# Design review of a nanobody against RadC

The target was the DNA repair protein RadC from Sphingomonas.

Target sequence: MDYLTFDLRSETNETFRSLYLNARHELLAQDTTAKGTIDAAPFLPREIIGRALEIGATAIIVAHNHPSGDPSPSARDLECTRLLARLCHDLDISFLDHVIVGRGSFVSLRREGALE

Starting nanobody, numbered sequentially along the chain: EVQLQASGGGLVQAGGSLRLSCAASRSLFSGHELGWYRQAPGKQRELVASIIGGVLIFYPDSVKGRFAISRDNAENTVYLQMNSLKPEDTAVYYCNTFTISGQDFWGQGTQVTVSS

This is the structural model for those sequences.
Amino acid sequence: MDYLTFDLRSETNETFRSLYLNARHELLAQDTTAKGTIDAAPFLPREIIGRALEIGATAIIVAHNHPSGDPSPSARDLECTRLLARLCHDLDISFLDHVIVGRGSFVSLRREGALE
Amino acid sequence: EVQLQASGGGLVQAGGSLRLSCAASRSLFSGHELGWYRQAPGKQRELVASIIGGVLIFYPDSVKGRFAISRDNAENTVYLQMNSLKPEDTAVYYCNTFTISGQDFWGQGTQVTVSS
Repeated sequence: MDYLTFDLRSETNETFRSLYLNARHELLAQDTTAKGTIDAAPFLPREIIGRALEIGATAIIVAHNHPSGDPSPSARDLECTRLLARLCHDLDISFLDHVIVGRGSFVSLRREGALE
Repeated sequence: EVQLQASGGGLVQAGGSLRLSCAASRSLFSGHELGWYRQAPGKQRELVASIIGGVLIFYPDSVKGRFAISRDNAENTVYLQMNSLKPEDTAVYYCNTFTISGQDFWGQGTQVTVSS
């Protein structure tokens, strides 16, 4: 089983990763996206969907850090995530989770019930 | 009763190592998150290691570089390799799975005691 140790807590800017998986949840590819300013969107759902279709991925996980160390989701995090999850649903792509990494903890938006 | 069963705890001197095991039923092992938590007397339970979506691994700073989570899919077993143990690692260690449908399952814990 291929595992990725995910350590974004030392990044000075928000850094995003998209993980593209097959139906068996095996990793096909990962991307690291450009860091935003405080007003930038965390990721662009259309770009993630486009990559998933190009790769033939059937499942997606996204993750990013908050440089503040507080993994609580922002309103923008929630908005972008819900759009991505809805697009995945409509395209029969499993949107598994959005993980936000802080200093000593993480928040799973799936565990929080935020992906409904 | 379908449970996660943690074992492998014990008494060890500081600087030593232990390997914890958590056997699960097949259904619980296939959950979205598989994790190890610990709870010291008078403290809240805290995350020690997590595998999310079968591909993302997270460690808090307190154990990063010393602990390693892994799994054996054939045996439905999750492991925690603990190296360079410190007295502050003394706690009851629990394994947990969180399913994609939103349910938490917890096993009985195993005591780890690190002497100075």

All structures and outcomes here were computed predictions, not measurements.

## CDR2 and the surface around target F106

Step 1 made three replacements in the binder: I to M at position 51, F to I at position 58 and Q to R at position 103. I51 had touched target Y3, F58 had rested against target R9, S105 and F106, and Q103 had no lasting contact. Relative to the starting design, the trio was predicted to favor complex formation, and it was carried forward. M51 stayed on target Y3, I58 met target L8 and F106, and R103 remained unengaged. Isoleucine may have fitted this nonpolar patch better, though no replacement was tested alone.

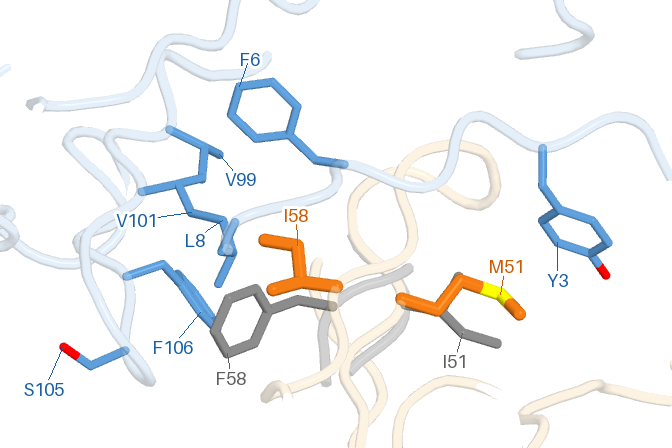
F to I at position 58 and I to M at position 51 near target Y3, L8 and F106, with old side chains gray, new ones orange and target residues blue. Dashes in these pictures mark polar contacts in a single prediction; the text goes by what most predictions agree on, which may be fewer bonds.

Step 2 changed L to Q at position 56 and I to E at position 58. L56 had contacted target L4 and V99, and I58 target L8 and F106. The variant's modelled interaction suffered, and it was dropped. Q56 lay against target L19, E58 kept only F106, and binder V55 lost its backbone hydrogen bond to target L4. Polar groups probably gave up water here for little return.

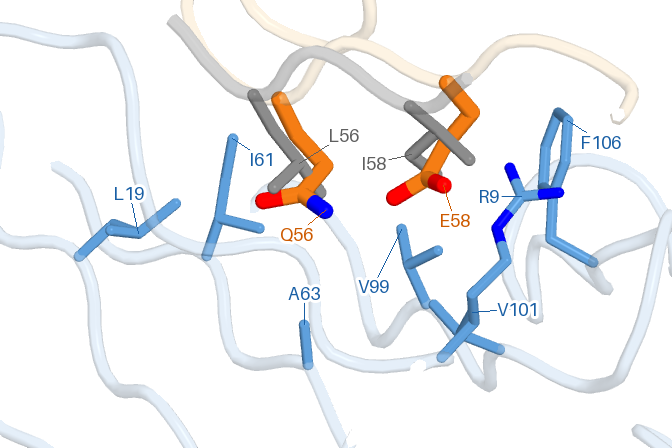
L to Q at position 56 and I to E at position 58, with target L19, V99 and F106.

Step 3 changed I to T at position 58 and I to L at position 100. I58 had touched target L8 and F106, while I100 had no consistent partner. The pair undermined the predicted interaction and was set aside. L100 reached target L96 and R110, but T58 lost target L8 and binder I52 left target F106. Threonine was perhaps too small and polar for the patch.

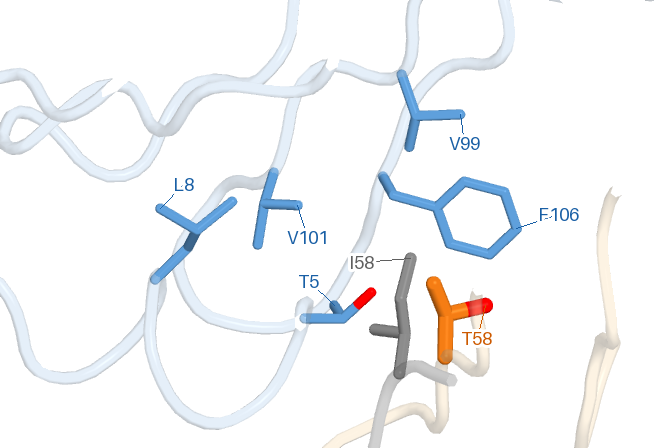
I to T at position 58, with target L8, V99 and F106.

Step 4 changed I to F at position 52 and G to N at position 54. I52 had sat on target V99 and F106, and G54 had grazed target M1 and Y3. The binder's computed grip loosened, so neither was kept. F52 added target S108 and N54 leaned on Y3, while binder L56 shifted from target L4 to F6. The added bulk may have unsettled the loop.

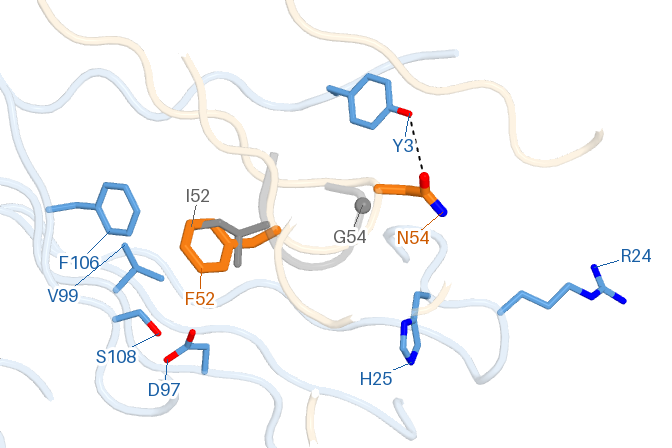
I to F at position 52 and G to N at position 54, with target Y3, V99, F106 and S108.

## CDR3 and target R110 and R111

Step 5 changed F to L at position 29 and I to L at position 100, where neither old residue had a persistent contact. Relative to the best design so far, the pair seemed to favor complex formation in the prediction, and both were adopted. L29 stayed unengaged, L100 and binder F98 settled against target R110, and binder N96 hydrogen-bonded to target R111. Better seating of CDR3 was a plausible cause, although L29 could have acted indirectly. The result also cast suspicion on threonine in step 3.

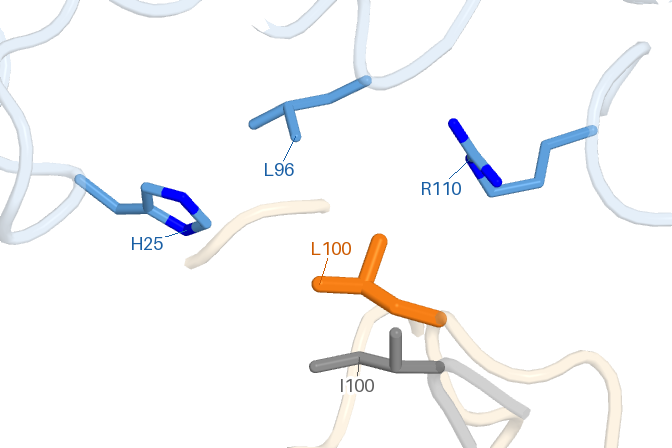
I to L at position 100, with target H25, L96 and R110.

Step 6 changed I to L at position 52 and D to R at position 104. I52 had contacted target V99 and F106, and D104 had formed a salt bridge with target R111. The predicted interaction suffered, and the variant was discarded. L52 kept both partners, but R104 brought positive charge near R111, which lost its hydrogen bond from binder N96. Trading attraction for repulsion was the likeliest cost.

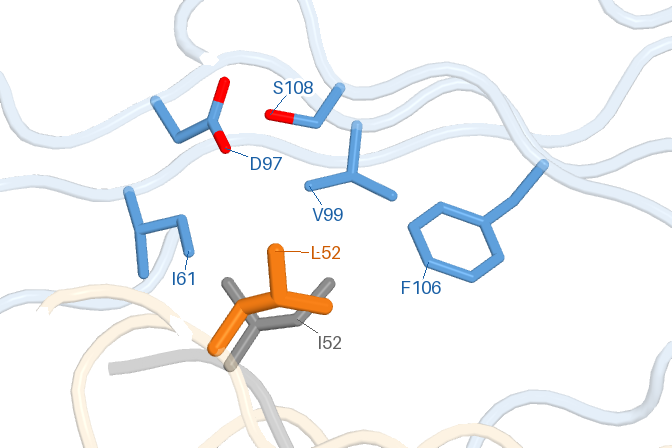
I to L at position 52, with target V99 and F106.

## The loops around target D97 and V99

Step 7 changed S to T at position 50, L to G at position 56 and L to K at position 100. S50 had touched target F106, L56 target L19 and V99, and L100 target R110. These replacements severely undermined the computed interaction and were rejected. The binder could not be placed reliably. Glycine presumably removed hydrophobic packing, and lysine may have repelled R110.

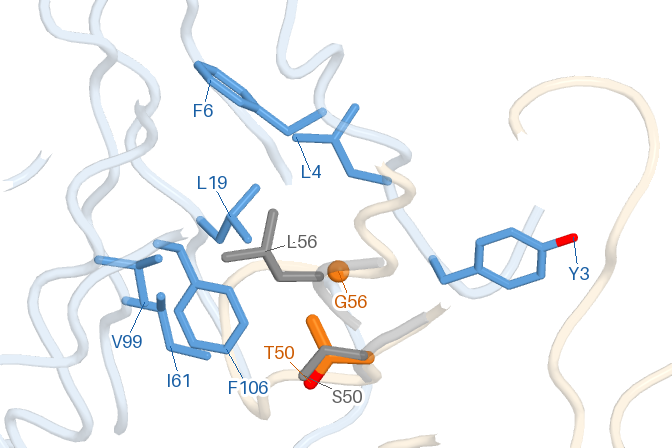
L to G at position 56 and S to T at position 50, overlaid on the earlier design's pose beside target L19, V99 and F106.

Step 8 changed I to N at position 52 and L to V at position 100. I52 had covered target V99 and F106, and L100 had met target R110. The predicted grip loosened greatly, and both were dropped. V100 only brushed R110. N52 hydrogen-bonded to target D97, while binder H32 lost its own bond to D97 and its packing on target L96 and D97. Asparagine may have both vacated the hydrophobic patch and competed with H32.

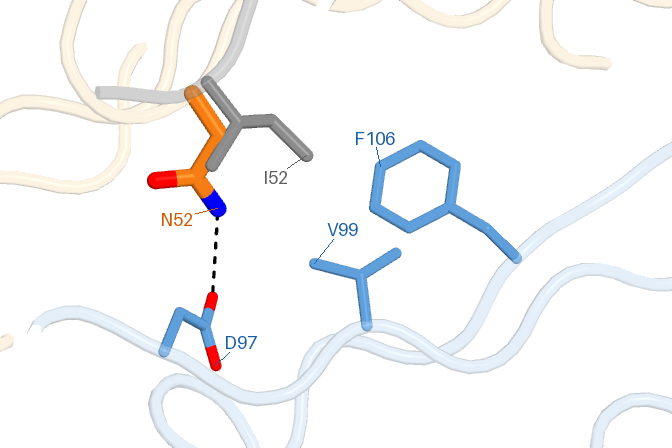
I to N at position 52, with target D97, V99 and F106.

Step 9 changed E to R at position 33 and I to M at position 57. E33 had made a salt bridge to target R111 and a hydrogen bond to S108, close to the like-charged D97. I57 had touched target Y3 and paired its backbone with L4 and F6. Relative to the best design so far, the replacements were predicted to strongly disfavor complex formation and were not kept. No dependable pose emerged, so repulsion between R33 and target R111 remained a conjecture.

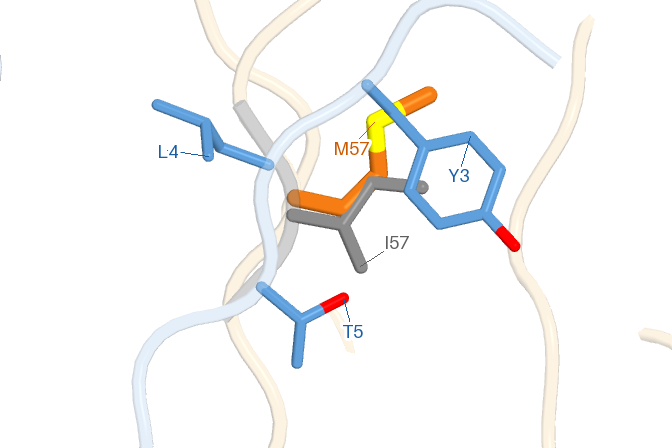
I to M at position 57, with target Y3, L4 and T5.

Step 10 changed G to Q at position 53 and L to Y at position 56. G53 had skimmed target L21, H25 and I61, and L56 had rested on target L19 and V99. The modelled interaction suffered badly, and the variant was abandoned. Its placement was uncertain, but the larger side chains may have lacked room.

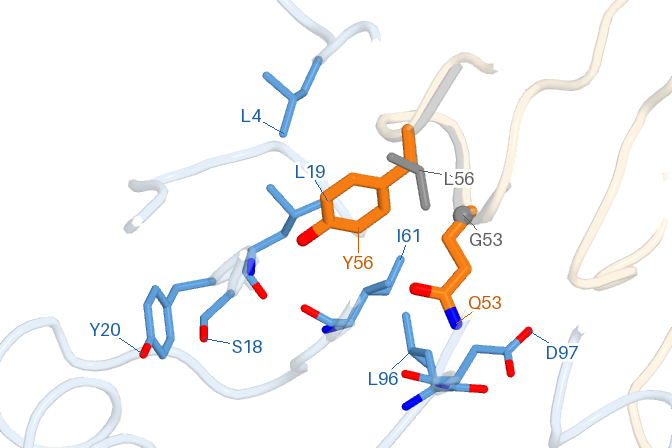
L to Y at position 56 and G to Q at position 53, overlaid on the earlier design's pose beside target L19, I61 and D97.

Step 11 changed G to N at position 54 and F to L at position 98. G54 had lightly touched target D2 and Y3, and F98 had lain against target R110 and R111. The pair sharply undermined the predicted interaction and was dropped. N54 met target M1 and Y3, and L98 retained both arginines, yet binder H32 lost target L96 and D97. The local contacts did not explain that loss.

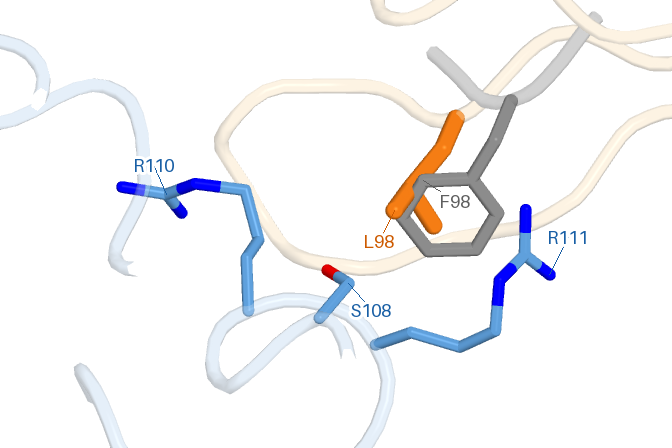
F to L at position 98, with target S108, R110 and R111.

Step 12 changed E to L at position 33, I to N at position 52 and G to Y at position 53. E33 had engaged target S108 and R111, I52 target V99 and F106, and G53, faintly, target L21, H25 and I61. The computed grip became far looser, and none was retained. L33 touched target R111, N52 kept only F106, and Y53 lay on target I61 and D97, hydrogen-bonding to the latter. Binder H32 again lost L96 and D97, perhaps displaced by the tyrosine.

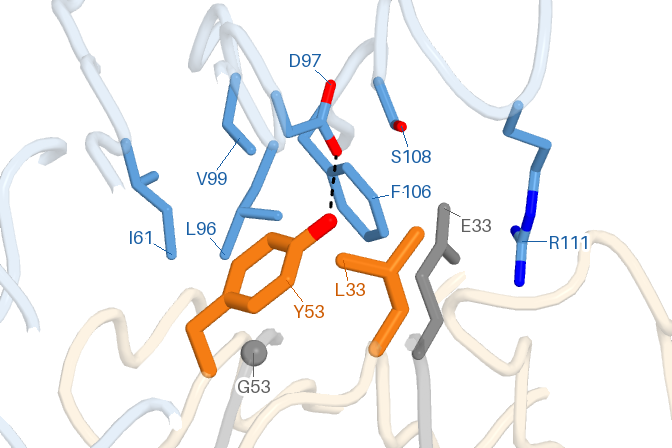
G to Y at position 53 and E to L at position 33, with target I61, D97 and R111.

## CDR1 and its CDR2 neighbors

Step 13 changed H to W at position 32 and V to W at position 55. H32 had contacted target L96, D97 and R110, with a hydrogen bond to D97. V55 had touched target L21 and L27 and bonded to the L4 backbone. Relative to the best design so far, the pair was predicted to disfavor complex formation and was set aside. Both hydrogen bonds survived, W32 added target I61, and W55 reached target D2, H25 and E26. However, binder F98 and L100 left target R110, and N96 lost its bond to R111, suggesting that the large rings had shifted CDR3.

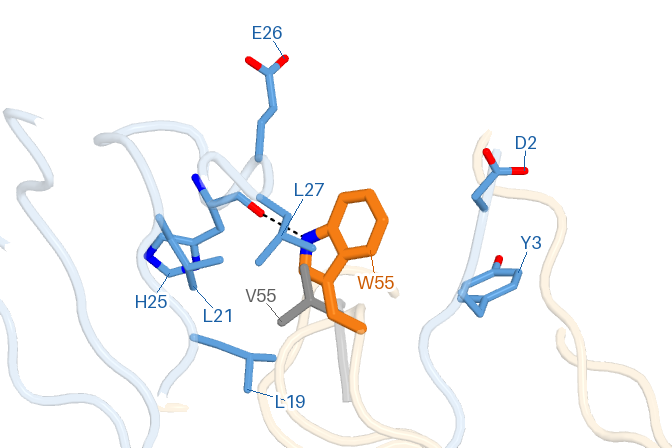
V to W at position 55, with target D2, H25, E26 and L27.

Step 14 changed E to N at position 33, G to L at position 54 and L to M at position 100. E33 had bonded to target S108 and R111, G54 had grazed target D2 and Y3, and L100 had touched target R110. The predicted interaction suffered heavily, and the variant was discarded. Without a trustworthy pose the cause was unclear, though the CDR2 turn may have needed glycine's backbone freedom.

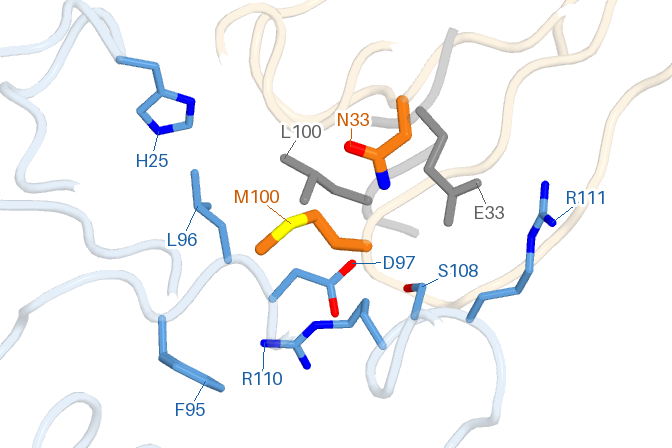
L to M at position 100 and E to N at position 33, with target S108, R110 and R111.

Step 15 changed H to F at position 32 and I to P at position 58. H32 had engaged target L96, D97 and R110, and I58 target L8 and F106. The replacements greatly undermined the modelled interaction and were rejected. No reliable arrangement was found. Phenylalanine could not supply histidine's hydrogen bond, and proline may have distorted the strand that paired with the target.

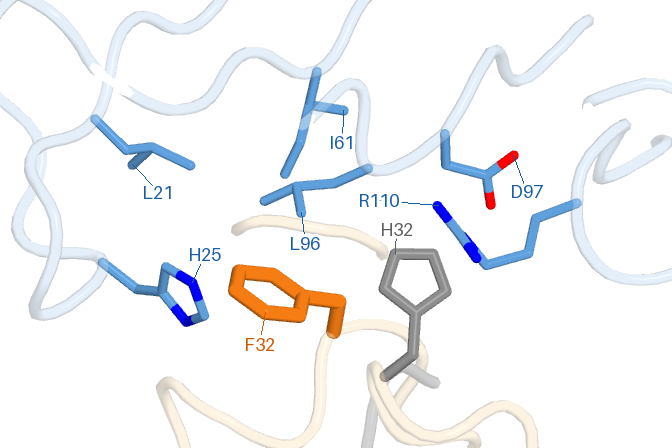
H to F at position 32, with target L96, D97 and R110.

Step 16 changed S to R at position 50 and V to I at position 55. S50 had touched target F106, and V55 target L21, L27 and the L4 backbone. The expected grip slackened drastically, so both were dropped. I55 preserved those contacts, but R50, still on F106, came near the positive target R111, and binder H32 lost target L96 and D97. Arginine's bulk and charge were the likelier cause.

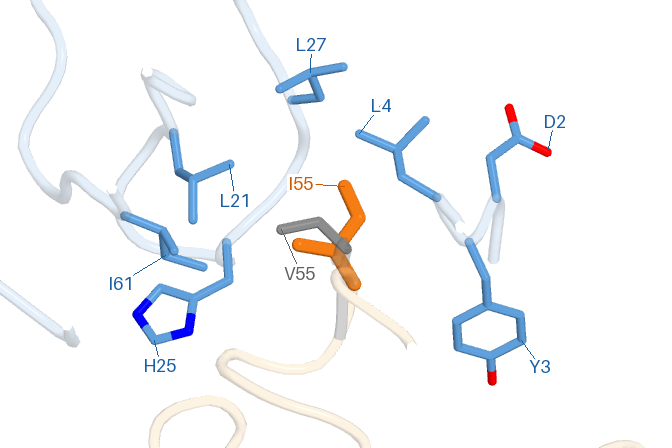
V to I at position 55, with target L4, L21 and L27.

Step 17 changed G to L at position 31 and E to G at position 33. G31 had no stable contact, while E33 had bonded to target S108 and R111 beside the negative D97. Relative to the best design so far, the pair was predicted to favor complex formation and was kept. Neither new residue held a steady contact, but binder Y37 hydrogen-bonded to target R111, and F98 exchanged target R110 for F106 and S108. Binder H32 also left R110 but retained L96 and D97. Glycine may have eased repulsion from D97 while freeing space that arginine, leucine and asparagine would have occupied, though no variant isolated position 33.

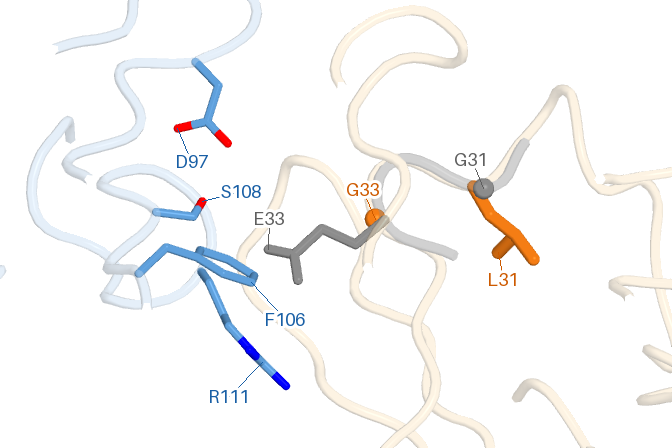
E to G at position 33 and G to L at position 31, with target D97, F106, S108 and R111.

## The whole interface

The best design overall combined steps 1, 5 and 17. It was predicted to be far better than the start, with a confidently modelled interface.

Final sequence: EVQLQASGGGLVQAGGSLRLSCAASRSLLSLHGLGWYRQAPGKQRELVASMIGGVLIIYPDSVKGRFAISRDNAENTVYLQMNSLKPEDTAVYYCNTFTLSGRDFWGQGTQVTVSS

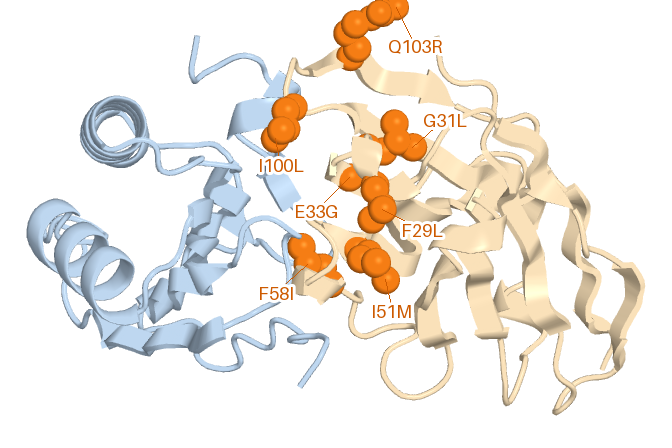
The final complex, with the target pale blue, the binder pale orange and side chains differing from the start as orange spheres.

The predictions favored a binder whose V55 and I57 paired with the backbone of target L4 and F6, with medium aliphatic side chains at positions 52, 56 and 58 covering target L19, V99 and F106. They also favored binder H32 bonded to target D97, a contact missing from every severe setback that had a reliable pose. On the basic patch, binder Y37, N96, F98 and an acidic D104 surrounded target R111, while L100 lay against target L96 and R110.

Small residues were preferred at binder positions 50, 53 and 54, as was glycine at 33 alongside L31. Since replacements always came in groups, these preferences remained inferences. The predictions argued against polar groups on the hydrophobic patch, positive charge near target R110 and R111, proline in the pairing strand, and added bulk in the CDR2 turn.